A minibinder against S-adenosylmethionine decarboxylase

The starting design was a 63-residue minibinder that laid two helices across the β-strands of its target, S-adenosylmethionine decarboxylase from Pseudomonadota. All structures and binding changes described here were predicted by computation, not measured.

Target sequence: MKRFAHSGLHLMANLHEVDPGLTLMTRVDDCQHFCRKVVSDAGLTIVGESFYGFGQGQGVTGALVLAESHLTIHTWPESRYVTLDVFVCNYQEDNSDKASHVFEAVIAAFSPGHVDRFEVQRA

Starting binder: RDPEFALQVILNVAEAFLKNGYDPDYVRSFARRNARTMLGPDGDPEILEAFMAEIEALIRRYQ

In silico complex, binder last:
């Protein structure tokens, strides 16, 4: 079955001035568990995932593959920086609202001092 | 951090997309964006293109 991003919405954020001591920034298990919980609580279905912790106070890189979307996160404790991507296909109001909730909930959990937010149509 | 490990994570996720029926163009766009993010604005474009060649090889395996 093919998935196409014919009318996809790509929500992107660059999070700055994040506390490098947050376990979300440095511990792969904490970051992964949090992202899974936020996505599942929003009613989105996870169909795949990969997370990797660089260890030794370094960051995490990970993604959740969802039924019609994905979430990607990269953390840089050394730079107090996080990138977040949430992509959704097929602008159905239910999935778009859920994706926006996930996007904002993740941003809030990192408590950034400054956020650059971007919204892009189509992948 | 070593970009090779980060790129390997992106490759793993690309494979998860392919296993779940995502279109190859979606996977290419995902991989390029995230590789650019990991490599940064000063990243070597030859590293990016070599990585994208790995992505193409992966896509070919699932066709």
């Amino acid at each position: 079955m093919k998935r196409f991003a014919h009318s996809g919405l790509h929500l992107m954020a660059n999070l700055h001035e994040v506390d490098p001591g947050l376990t979300l920034m440095t511990r792969v298990d904490d970051c992964q568990h949090f992202c899974r919980k936020v996505v599942s609580d929003a009613g989105l279905t996870i169909v795949g995932e990969s997370f990797y912790g660089f260890g030794q106070g370094q960051g995490v890189t990970g993604a959740l593959v969802l039924a019609e979307s994905h979430l990607t996160i990269h953390t840089w404790p050394e730079s107090r920086y996080v990138t977040l991507d949430v992509f959704v296909c097929n602008y159905q109001e239910d999935n778009s609202d859920k994706a926006s909730h996930v996007f904002e909930a993740v941003i809030a959990a990192f408590s950034p001092g400054h956020v650059d937010r971007f919204e892009v149509q189509r992948a | 951090r070593d970009p090779e490990f980060a790129l390997q994570v992106i490759l793993n996720v690309a494979e998860a997309f392919l296993k779940n029926g995502y279109d190859p163009d979606y996977v290419r766009s995902f991989a390029r964006r995230n590789a650019r993010t990991m490599l940064g604005p000063d990243g070597d474009p030859e590293i990016l293109e070599a990585f994208m060649a790995e992505i193409e090889a992966l896509i070919r395996r699932y066709q």

The binder's first helix ran over target Tyr52, Thr61, Ala63, Val65 and Val47, a largely nonpolar stretch. Its second helix covered a more polar one that included target His10, His70, His74 and Asp85. The binder's N-terminus lay against target Phe54 and Trp76, and the loop between the helices hydrogen-bonded to the target's backbone. Each mutant was made from the best design so far, the incumbent, and compared with it. Every edit is to the binder.

1. F30L put a leucine in place of Phe30, which sat in the second helix against target His70. Predicted affinity for the target worsened, and the starting design remained the incumbent. The mutant could not be placed reliably, so there were no new contacts to read. A flat ring may simply cover the histidine better than a shorter, branched side chain can.

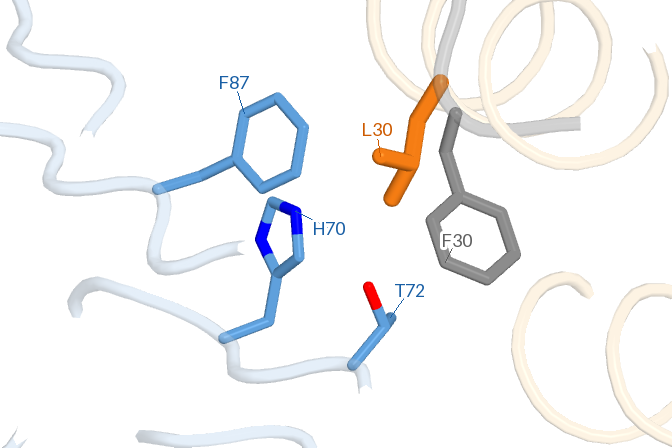
F30L beside target His70, Thr72 and Phe87, with the old side chain in gray, the new one in orange and the target's residues in blue. Throughout, dashed lines are the polar contacts of just the one model drawn; the text follows the consensus of the predictions, so the two can differ.

2. Y26L changed the tyrosine one turn earlier, which touched target Ala5, His70 and Phe87 and hydrogen-bonded to His70. Modelled binding moved in no clear direction, and the edit was not kept. Leu26 held on to Phe87 alone, while binder Ser29 gained a hydrogen bond to target Arg122. That new bond may have offset what left with the ring.

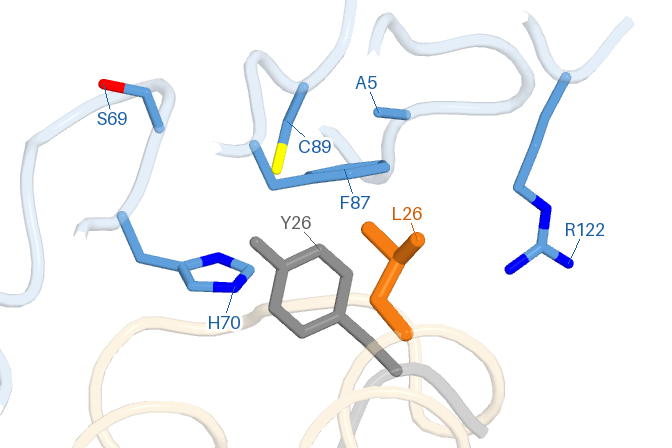
Y26L with target Ala5, His70, Phe87 and Arg122 among the surrounding residues.

3. F30N replaced the binder ring lying on target His70 with a small polar amide. From what the model says, the edit likely diminished binding, so the incumbent stood. No dependable bound arrangement emerged. Like leucine, asparagine presumably lacked the broad face that phenylalanine presented to the histidine.

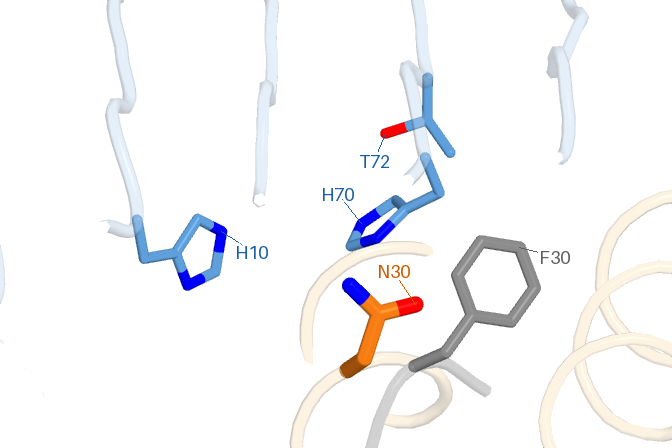
F30N near target His10, His70 and Thr72.

4. D2G removed the side chain of Asp2, in the binder's N-terminal loop, which only grazed target Phe54. Predicted affinity held about level, and the edit was left behind. Gly2 was just as marginal a neighbor of Phe54, and binder Arg1 lost its salt bridge to target Glu78. Neither the aspartate nor that bridge seems to have contributed much.

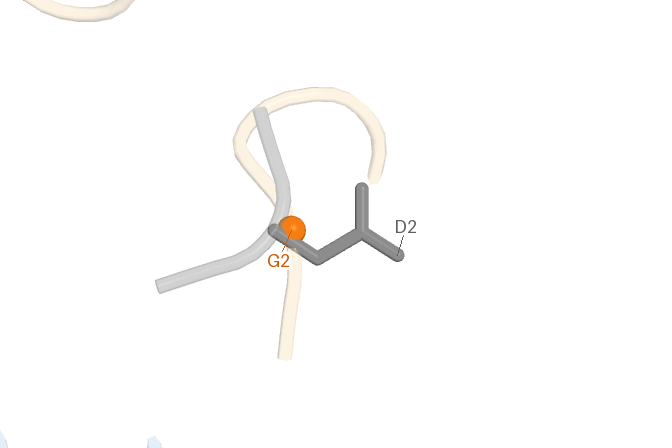
D2G, with no target residue near enough to be drawn.

5. N20H altered the end of the first helix, where Asn20 rested on target Val47 and used its backbone to hydrogen-bond to target Arg3. Computed binding showed no real shift, and the incumbent stayed. His20 still met Val47, but the hydrogen bond disappeared, as did the contact between binder Asp23 and target Phe4. These links to the target's N-terminus were probably worth little.

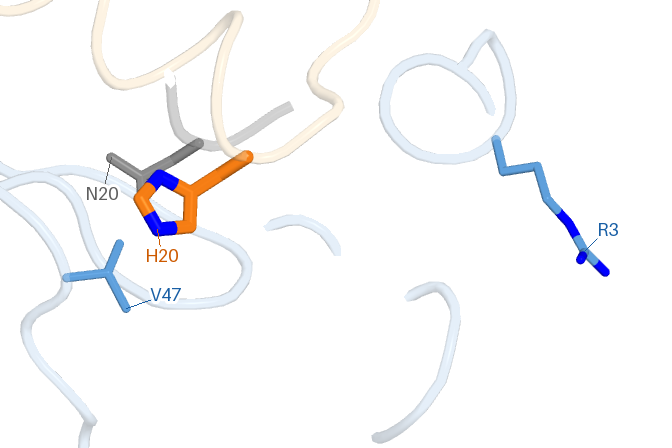
N20H alongside target Arg3 and Val47.

6. F30K set a flexible, positively charged lysine where Phe30 had covered target His70. By the model's account it likely weakened binding, and it was dropped. The binder's position on the target became uncertain. With aliphatic, polar and charged replacements all faring worse, the simplest inference was that the aromatic ring itself mattered.

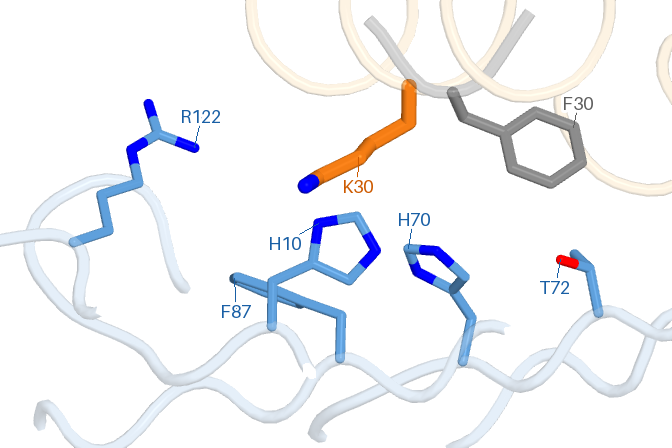
F30K among target His10, His70, Thr72, Phe87 and Arg122.

7. V13Q exchanged Val13, in the middle of the first helix and seated on target Ala63, for a longer polar residue. Expected affinity fell, so valine stayed. The prediction gave no trustworthy placement for this mutant. The helix probably lay too close to the strands here to fit a glutamine and satisfy its amide.

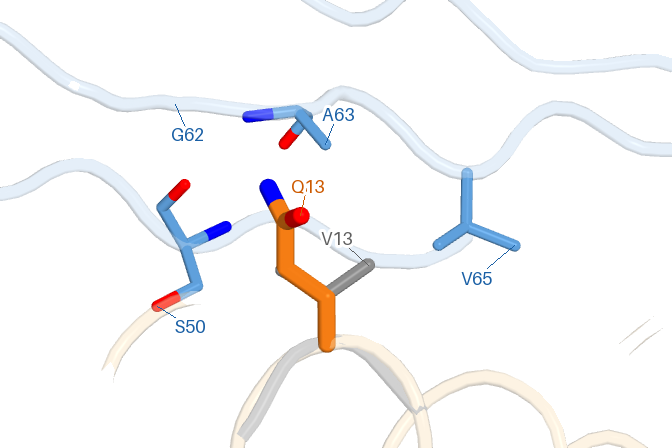
V13Q laid onto the earlier design's pose, with target Ser50, Gly62, Ala63 and Val65.

8. M38E put a carboxylate in place of Met38, which lay in the second helix against target His74 and Trp76. Predicted binding moved sharply upward, and this mutant became the incumbent. Glu38 kept both neighbors, reached target Thr61 as well, and hydrogen-bonded to Thr61 and His74. Binder Arg1 also gained a hydrogen bond to Thr61 while losing its salt bridge to target Glu78, and binder Asp23 came off target Phe4. Glutamate has roughly methionine's reach but is a much better hydrogen-bond acceptor, so it probably satisfied polar groups that methionine could not.

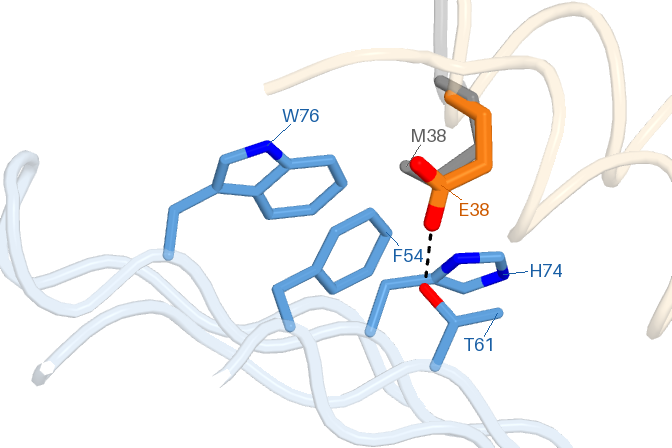
M38E with target Phe54, Thr61, His74 and Trp76.

9. R33S, made with Glu38 now in place, shortened a second-helix arginine that lay across target His10, Met12 and Asp85 and formed a salt bridge with the aspartate. The model suggested little or no effect on binding, and the edit was not adopted. Ser33 made no lasting contact with the target. The lost contacts did not explain so neutral a result, though a salt bridge often gains little more than it costs in desolvation and lost flexibility.

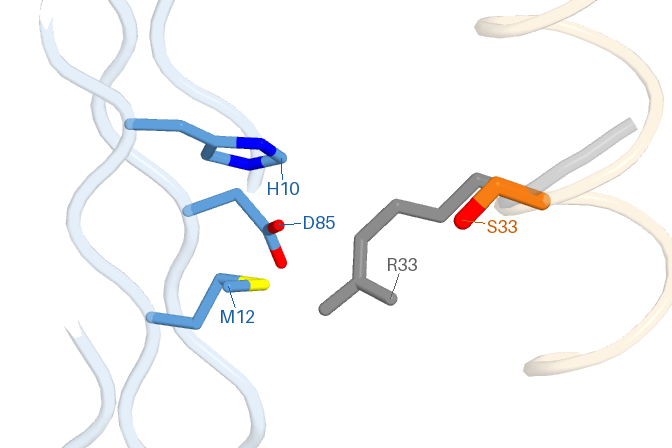
R33S opposite target His10, Met12 and Asp85.

10. F17R introduced an arginine into the first helix, where Phe17 spanned target Val65 and His70. Predicted affinity worsened greatly, and the M38E design remained the incumbent. No convincing complex was obtained. The likely trouble was that a nonpolar ring in the middle of the interface had given way to a charge that is costly to bury.

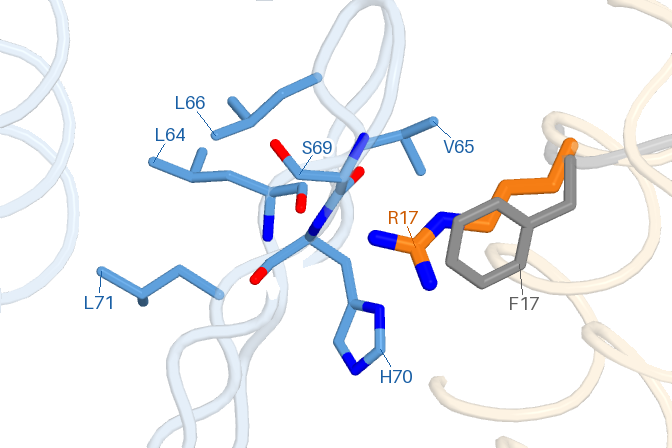
F17R superimposed on the earlier design's pose, near target Val65, Leu66, Ser69 and His70.

11. R1V replaced the binder's first residue, an arginine that lay against target Phe54 and Trp76 and hydrogen-bonded to target Thr61 and the backbone of Thr75. Modelled binding went steeply downward, and the edit was discarded. The mutant had no well-defined position on the target. Valine presumably could neither reach along the aromatic rings nor replace the arginine's hydrogen bonds.

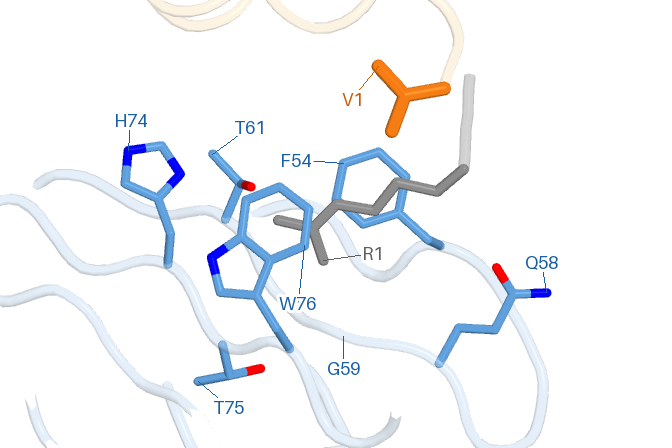
R1V with target residues including Phe54, Thr61, Thr75 and Trp76.

12. A6R placed a long, charged side chain at Ala6, whose methyl group faced target Thr61 from the first helix. According to the model it likely cut binding severely, leaving the incumbent unchanged. The resulting complex was too uncertain to interpret. Binder Arg1 and Glu38 already converged on that threonine, so another arginine may have crowded them.

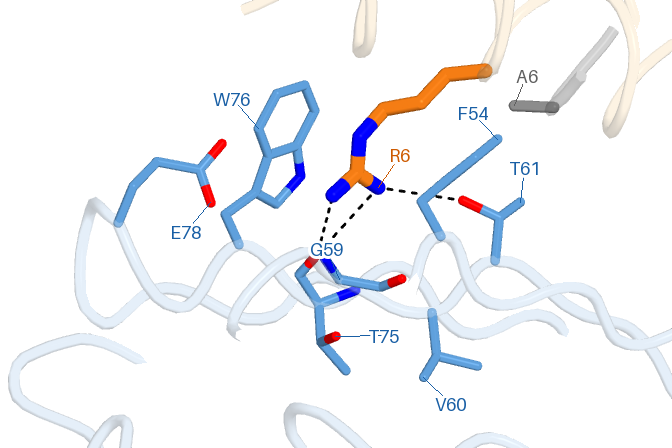
A6R in the vicinity of target Phe54, Thr61, Trp76 and Glu78.

13. V13K swapped the binder valine over target Ala63 for lysine. Computed affinity dropped a long way, and valine was again retained. As with glutamine, the binder found no reliable seat. Both results fit a snug, nonpolar site with no room for a long side chain ending in a polar group.

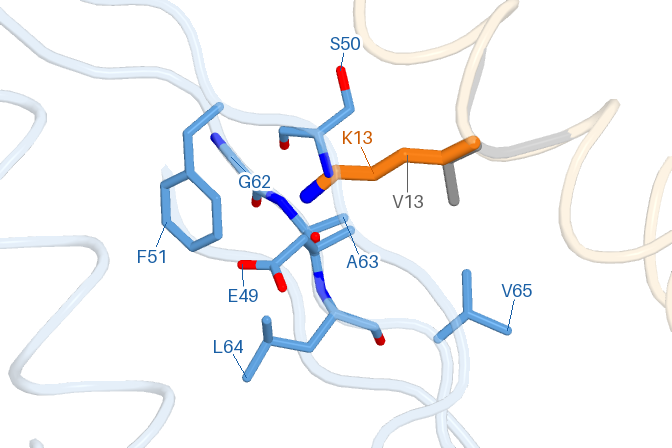
V13K laid onto the earlier design's pose, with target Glu49, Ser50, Ala63 and Val65 among the residues drawn.

14. R1W substituted an indole for the binder arginine that touched target Phe54 and Trp76 and bonded to target Thr61 and Thr75. The direction for predicted binding was strongly downward, so Arg1 stayed. The new contacts could not be assigned with any confidence. Taken with valine, this suggested that neither hydrophobicity nor bulk could stand in for a flexible chain tipped with hydrogen-bond donors.

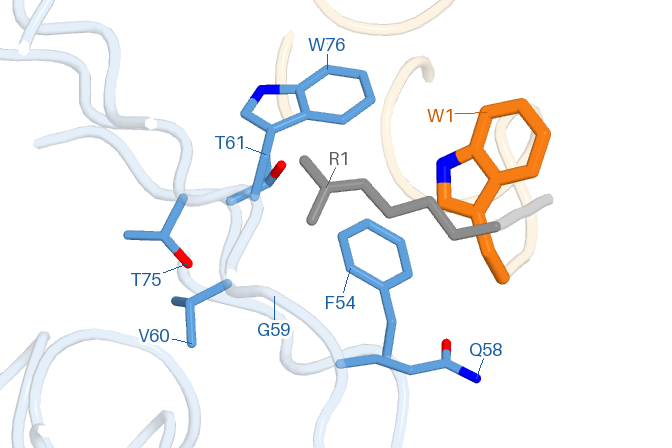
R1W next to target Phe54, Gln58, Thr61, Thr75 and Trp76.

15. F5A trimmed Phe5, which leaned on target Tyr52 near the start of the first helix, down to a methyl group. From what the model says, the edit likely enhanced binding, and M38E+F5A became the incumbent. The new alanine still touched Tyr52, so the contacts did not explain the gain. The ring may have been an awkward fit, or alanine may have steadied the start of the helix.

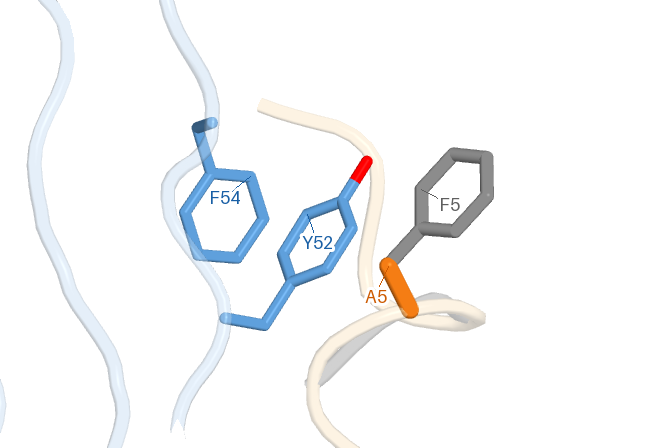
F5A beside target Tyr52 and Phe54.

16. Y26F removed only the hydroxyl of Tyr26, which in this incumbent hydrogen-bonded to target His70 and lay against both His70 and Phe87. Predicted affinity declined, and the tyrosine was kept. Phe26 retained both neighbors without the hydrogen bond. Binder Asn34 lost its hydrogen bond and packing with target Thr72, while binder Ala16 settled onto target Val65. The lost polar contacts may together account for the decline. The hydroxyl alone is a doubtful explanation, since leucine had been tolerated here, albeit in an earlier design and with a new hydrogen bond elsewhere.

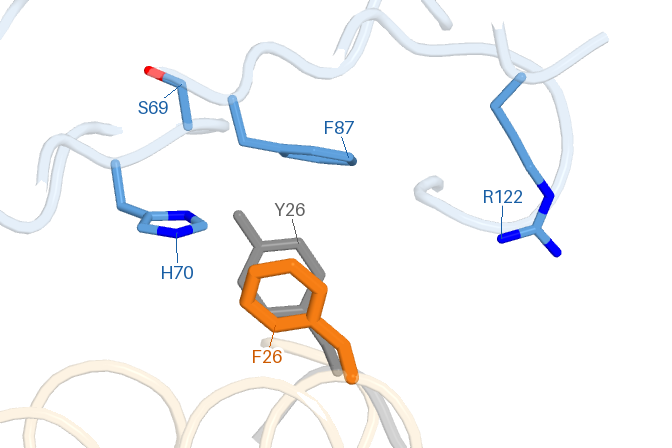
Y26F with target Ser69, His70, Phe87 and Arg122.

17. A16I enlarged Ala16, a first-helix residue that only brushed target Val65. Modelled binding moved upward, and the edit was carried forward. Ile16 made contact with target Gly48, Glu49 and Val65, although binder Ala6 came away from target Thr61 and binder Tyr22 from target Phe4. The branched hydrocarbon probably filled a gap between helix and strands that alanine had left open.

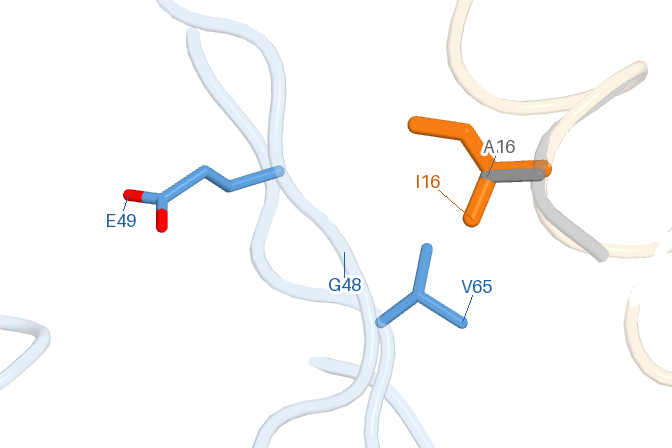
A16I against target Gly48, Glu49 and Val65.

The best design overall was M38E+F5A+A16I. It was predicted to bind far better than the start, and its interface was modelled with confidence.

Final binder: RDPEAALQVILNVAEIFLKNGYDPDYVRSFARRNARTELGPDGDPEILEAFMAEIEALIRRYQ

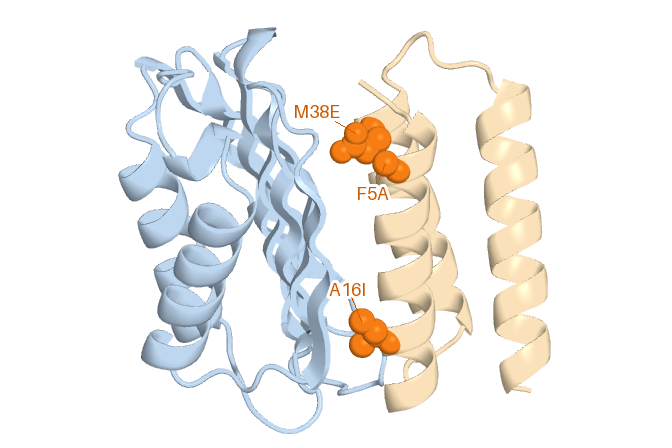
The whole final complex, with the target in pale blue, the binder in pale orange and the side chains changed by M38E+F5A+A16I as orange spheres.

For this target, the predictions favored a polar anchor around target Thr61. At binder position 38 that meant a glutamate hydrogen-bonding to target Thr61 and His74. At position 1 it meant an arginine, lying against target Phe54 and Trp76 while bonding to Thr61 and the Thr75 backbone.

Along the binder's first helix they favored nonpolar side chains sized to the available space: alanine at 5 and 6, valine at 13 over target Ala63, and isoleucine at 16 and phenylalanine at 17 around target Val65. On the second helix, Phe30 and Tyr26 were the preferred cover for target His70, with weaker evidence for the tyrosine. Binder positions 2, 20 and 33 each tolerated the one replacement tried.

The predictions argued against long polar or charged side chains at binder positions 6, 13 and 17, against giving up the ring at 30, and against trading Arg1 for a hydrophobic residue, whether small or large.